User: How does this minibinder sit on its target, a DUF3310 domain-containing protein from a viral metagenome?

Target: MTYMRLSQWIRFHHQMNSHIIDYTLEQYGNPEGDEQVEGFTVADCWQNIQRYYNRRNSNTRGNKEKLRDLIKVAHYAQLAYDKLKEELGEEDVY

Starting binder: SHEEYGLSPELFAEAEELIELVAEVRGSPLTEKEKKELYRLIKNDDLRGTADRAEEIIASPPQ

A model of the two together, with the target as the first chain:
């Protein structure tokens, strides 16, 4: 019930940590590889979220890839949050 | 056992799931002290304290 939501978040947070670690290692192994998120604007982050949302129902991709797309959406949301917070000069919401 | 900690069976099951997950994330079993503290926080309906303590345990060195 209430603590189930905390457990669900901890589990997803662990998935996010694994994703970020893998992404970081890929950047070291291929510096011209995937996008350089450090230079992304807030708008770039939203554009990537829209890309993964638009392909959410594709039947040509495996089920794990659908879950990875949600992880990617969460990662871009976290990046957008940090970038927007800095642009606005705001503190964290909670 | 749920009776030992004064928890309903449902709440005890949720607490056990949280404890197992925290141990999995940290990479080591929780001590009896750590478990009892989480059970106490959950019994007292202290959601913020439970969340903070779980994260603190995850961040602690394994022993």
């Amino acid at each position: 019930m209430t603590y189930m939501r905390l457990s669900q978040w901890i589990r997803f947070h662990h998935q996010m940590n694994s994703h970020i670690i893998d992404y970081t290692l890929e950047q070291y192994g291929n510096p011209e590889g995937d996008e350089q998120v450090e230079g992304f604007t807030v708008a770039d982050c939203w554009q990537n979220i829209q890309r993964y949302y638009n392909r959410r129902n594709s039947n040509t991709r495996g089920n794990k890839e659908k879950l990875r797309d949600l992880i990617k959406v969460a990662h871009y949301a976290q990046l957008a949050y940090d970038k927007l917070k800095e642009e606005l000069g705001e503190e964290d919401v909670y | 056992s749920h009776e030992e900690y004064g928890l309903s069976p449902e709440l005890f099951a949720e607490a056990e799931e949280l404890i197992e997950l925290v141990a999995e994330v940290r990479g080591s079993p929780l001590t009896e002290k750590e478990k009892k503290e989480l059970y106490r926080l959950i019994k007292n309906d202290d959601l913020r304290g439970t969340a903070d303590r779980a994260e603190e345990i995850i961040a602690s060195p394994p022993q």

Expert: The 63-residue helical binder has no reliable placement on the target. All structures and outcomes here are computed, with each verdict resting on a predicted interface's score rather than an experiment.

User: Call the best binder so far the reference. What does E14K/L21F do in the first round?

Expert: Both positions lie in helix 1, with no assignable contacts. The variant is inferior by the score. Its placement is also uncertain, so contacts cannot explain why.

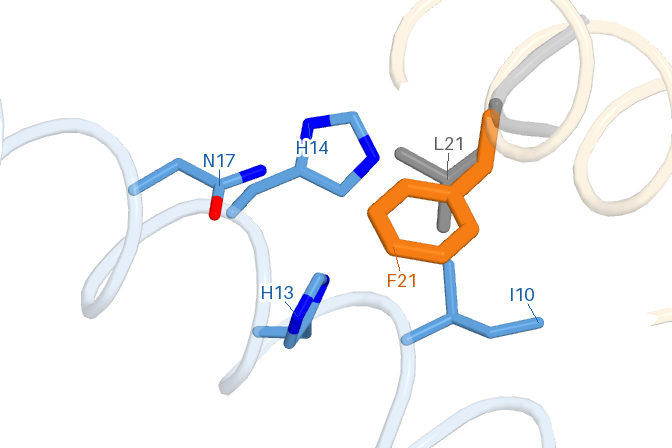
L21F near target I10, H13, H14 and N17, with the old binder laid onto the new pose (old side chain gray, new orange, target blue). The close-ups each come from a single predicted structure, whose polar contacts are dashed; the text goes by what most predictions agree on, which may be fewer bonds.

User: What about E55Y?

Expert: E55, in helix 3, has no dependable partner. The modelled interface improves, making this the reference. Y55 rests against target I10 and H13 and hydrogen-bonds to H13, suggesting that a ring with a polar tip anchors the binder here.

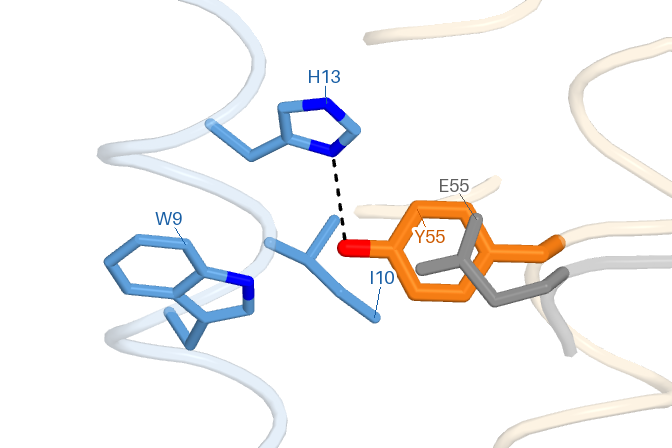
E55Y with target W9, I10 and H13.

User: And L18I/Y55L?

Expert: L18, in helix 1, touches target L6, while Y55 meets target I10 and H13. This is a far poorer predicted binder. It has no settled pose, perhaps because leucine lacks tyrosine's ring and hydroxyl, though L18I may contribute.

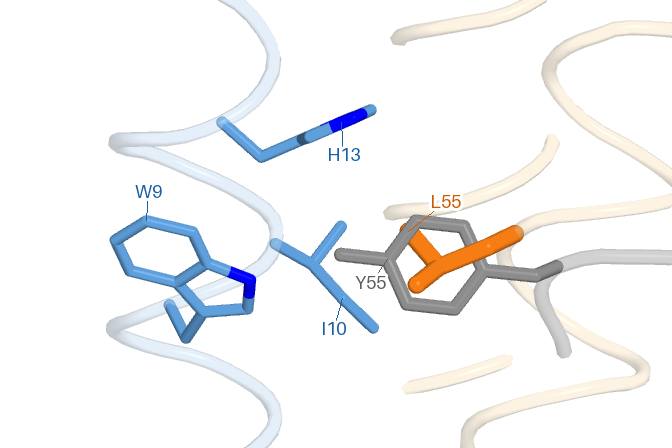
Y55L with target W9, I10 and H13.

User: How does E17D/L21A fare?

Expert: In helix 1, E17 grazes target S7, and L21 lies against target S7, I10 and R11. The predicted effect is positive, and both mutations join the reference. D17 forms a salt bridge and a backbone hydrogen bond with target R11, A21 touches target S7 and R11, and L18 gains a backbone hydrogen bond to target S7. Shorter side chains may let the helix settle closer.

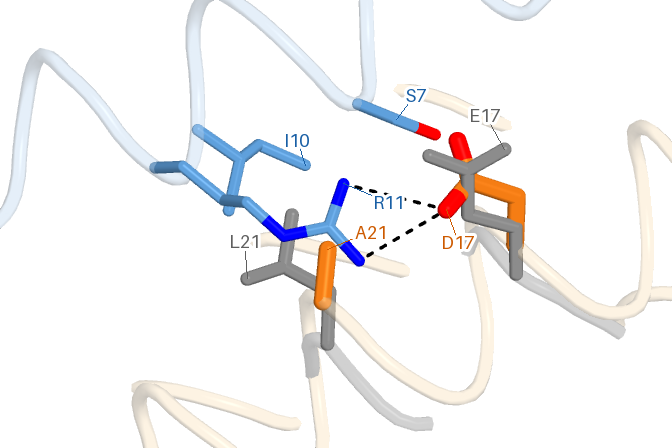
E17D/L21A with target S7, I10 and R11.

User: What happens with E14F/L41E?

Expert: E14 hydrogen-bonds to the backbone of target Y3, a residue that L41 in helix 2 brushes. The modelled interface deteriorates sharply, leaving no trustworthy pose. Losing that bond or putting a charge in a nonpolar position could be responsible.

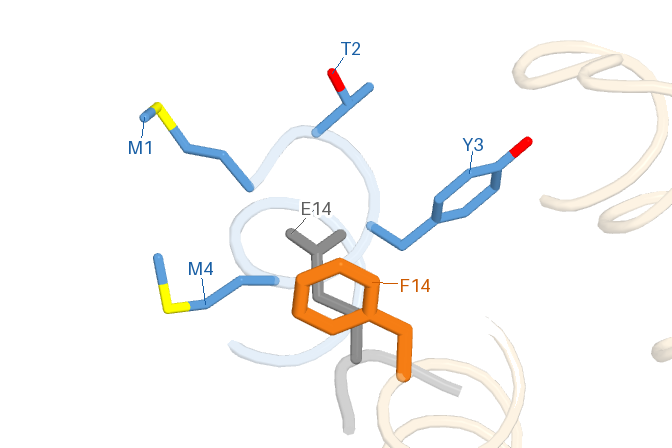
E14F with target M1, T2, Y3 and M4.

User: And V25F/L47F?

Expert: V25 in helix 1 contacts target I10 and H14, and L47 in helix 3 contacts target Y3. The pair is far superior by the score and becomes the reference. F25 adds target H13 and N17, F47 adds target T2 and L6, and A21 now reaches target I10. The rings probably cover more of the target helix, though this round cannot divide the credit.

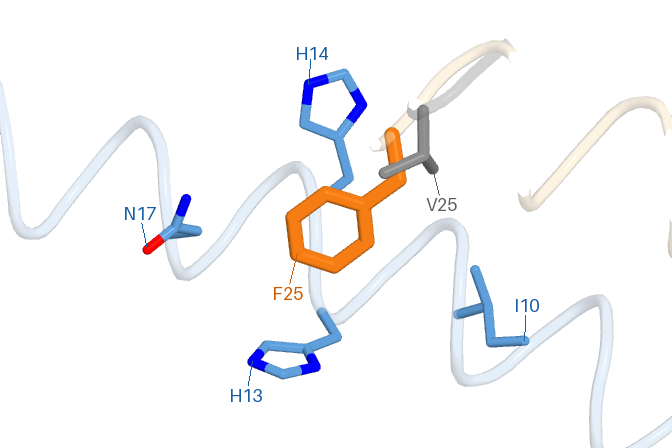
V25F with target I10, H13, H14 and N17.

User: What does F25I do alone?

Expert: F25 spans target I10, H13, H14 and N17. The mutation is predicted to be deleterious. I25 keeps only target I10 and H14. D17's backbone bond and E20's salt bridge to target R11 disappear, as does A21's contact with target S7, so the ring may help seat the whole helix.

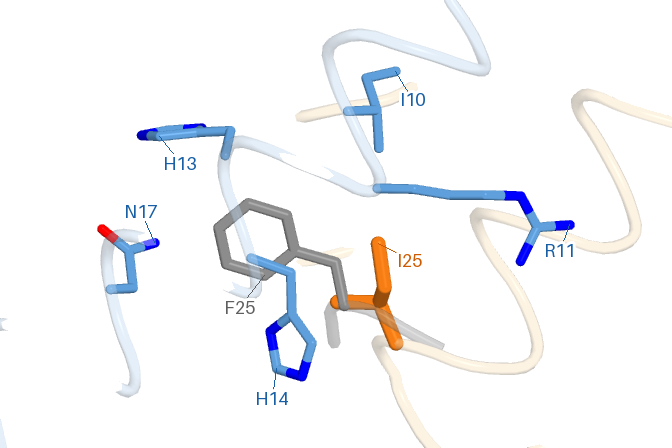
F25I with target I10, R11, H13, H14 and N17.

User: What about D46P?

Expert: D46 sits in a loop and scarcely reaches target Y3. The predicted effect is strongly negative. P46 makes the same marginal contact, and binder L11 gains one with target M1, so contacts don't explain the drop. Proline might distort the approach to helix 3.

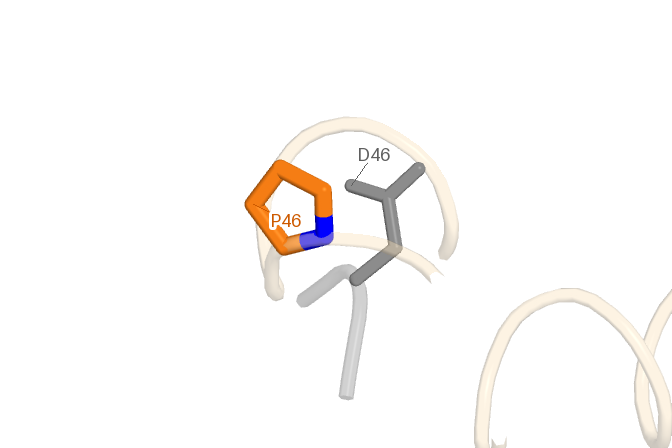
D46P, with no target residue close enough to draw.

User: How about F25M/F47N?

Expert: F25 covers target I10, H13, H14 and N17, and F47 covers target T2, Y3 and L6. The result is a much poorer predicted binder. M25 retains target I10 and H13, while N47 only hydrogen-bonds to target Y3, apparently too little to replace the lost packing.

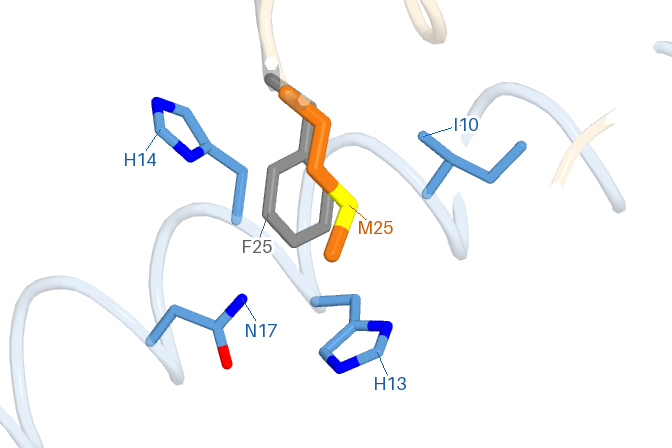
F25M with target I10, H13, H14 and N17.

User: And D17I/A21L?

Expert: D17 pairs with target R11, and A21 nestles against target S7, I10 and R11. The variant is far inferior by the score. I17 touches target M4, and L21 meets target S7 and I10. The D17 and E20 salt bridges vanish, along with L18's hydrogen bond, and F25 trades target H13 for R11. Lost charge and added bulk plausibly shift helix 1.

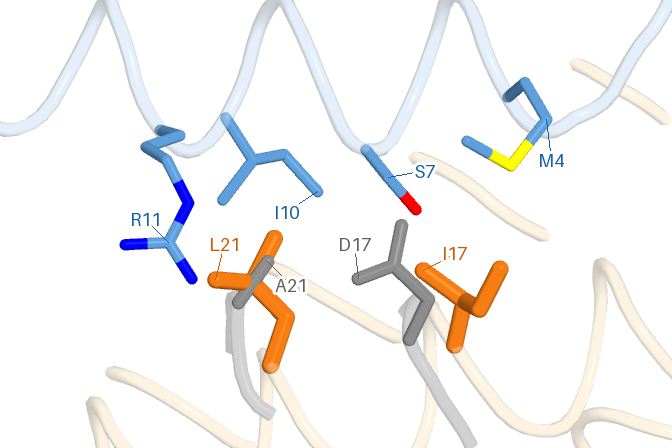
D17I/A21L with target M4, S7, I10 and R11.

User: What comes of A21H/Y55V?

Expert: A21 faces target S7, I10 and R11. Y55 hydrogen-bonds to target W9 and H13 and leans on target I10 and H13. The modelled interface deteriorates greatly, and the placement becomes uncertain. Histidine may crowd a tight spot, while valine cannot supply tyrosine's bonds.

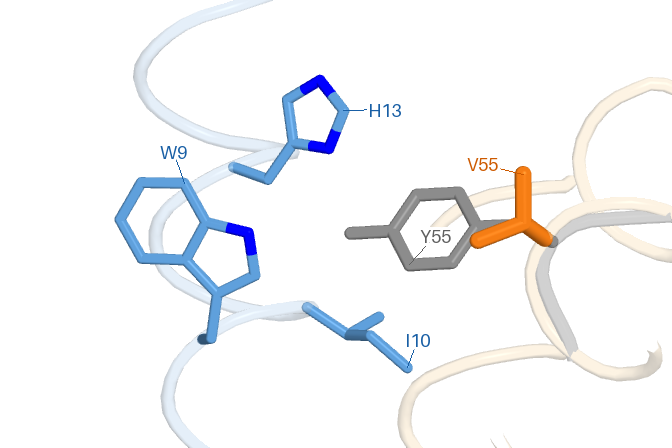
Y55V near target W9, I10 and H13, with the variant laid onto the earlier design's pose.

User: And I42V/Y55F?

Expert: I42, in helix 2, touches target Y3, while Y55 bonds to target W9 and H13. The predicted effect is negative. V42 still meets target Y3, but F55 lies against target L6 and I10 without either hydrogen bond. The missing hydroxyl is a likely cause, although it isn't isolated.

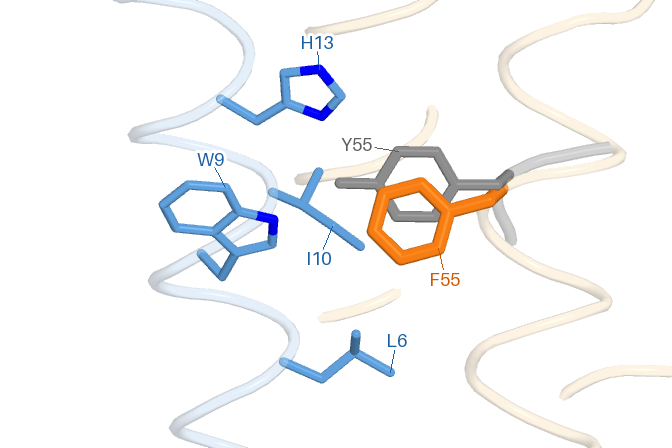
Y55F with target L6, W9, I10 and H13.

User: What does E24R/F47Y do?

Expert: E24, in helix 1, forms a salt bridge with target R11, and F47 contacts target T2, Y3 and L6. Together the mutations are predicted to be deleterious. R24 merely skims target H14, and Y47 keeps only target Y3. Repulsion from target R11 and a poorly accommodated hydroxyl could each matter.

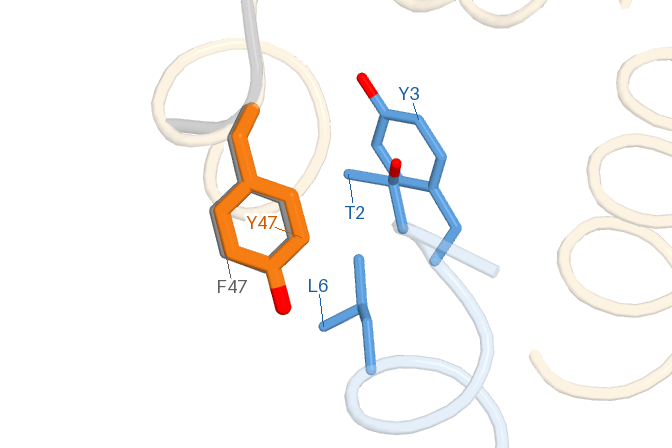
F47Y with target T2, Y3 and L6.

User: How does E20K/F47H compare?

Expert: E20, in helix 1, also pairs with target R11, while F47 sits against target T2, Y3 and L6. This makes a poorer predicted binder. K20 hardly reaches target R11 and H47 loses target L6, although E14 gains a hydrogen bond to the backbone of target T2. The reversed charge or the smaller, more polar ring may outweigh that gain.

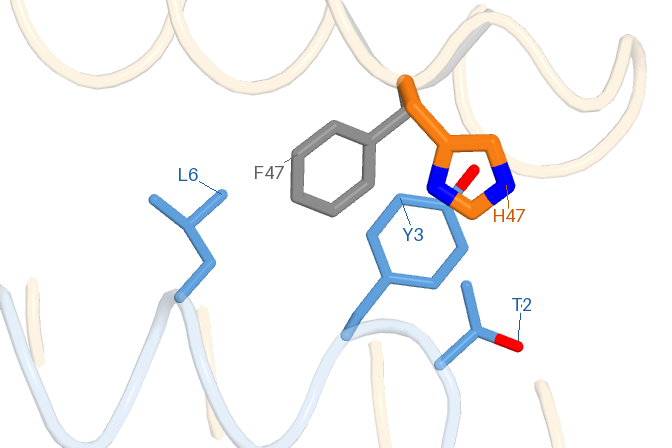
F47H with target T2, Y3 and L6.

User: What about F25M/F47L?

Expert: F25 meets target I10, H13, H14 and N17, and F47 meets target T2, Y3 and L6. By the score, the variant is inferior. M25 loses target N17, and L47 loses target L6. The drop is smaller than with F25M/F47N, suggesting that position 47 prefers nonpolar packing to a small polar group.

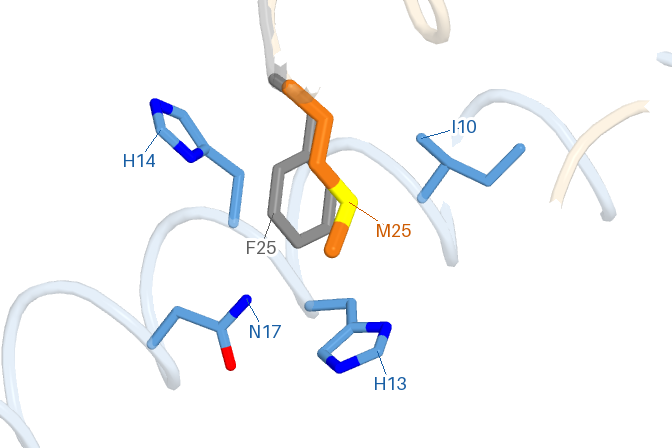
F25M with target I10, H13, H14 and N17.

User: And D17E?

Expert: D17 holds target R11 through a salt bridge and a backbone hydrogen bond. The mutation is predicted to be roughly neutral, so the reference stands. E17 keeps just the salt bridge, implying that charge matters more here than length.

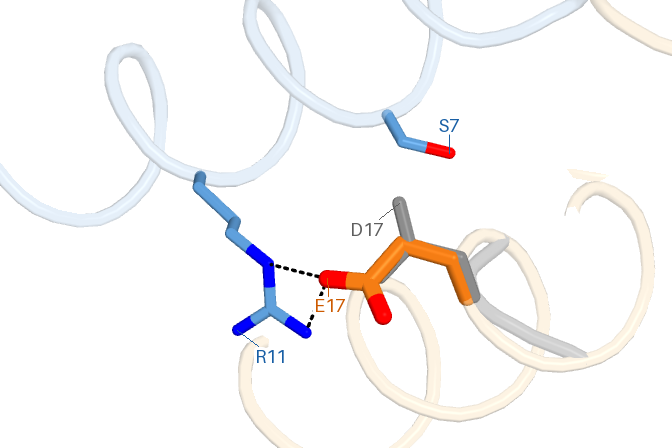
D17E with target S7 and R11.

User: Which design is best overall?

Expert: The one carrying E17D/L21A/V25F/L47F/E55Y is a far better predicted binder than the start, with a confidently modelled interface.

Its sequence is: SHEEYGLSPELFAEAEDLIEAVAEFRGSPLTEKEKKELYRLIKNDDFRGTADRAYEIIASPPQ

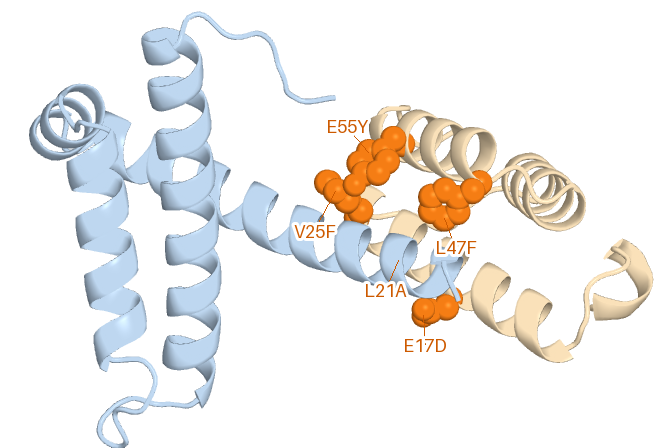
The whole final complex, with the target pale blue, the binder pale orange and side chains that differ from the start as orange spheres.

User: What does this target want from a binder?

Expert: The predictions favor three aromatic binder residues along the target helix: F25 against target I10, H13, H14 and N17, F47 against target T2, Y3 and L6, and Y55 hydrogen-bonding to target W9 and H13. They also favor a small residue at binder position 21 and acids at 17, 20 and 24 around target R11. Binder L11, I42 and T50 add packing around target Y3, as do L18 and A51 around target L6.

Single mutations support F25 and Y55, whereas the preferences at 20, 21, 24 and 47, and for charge at 17, are inferred from paired changes. The predictions argue against shrinking the rings, adding polarity at 47 or bulk at 21, placing positive charge near target R11, and putting proline at 46.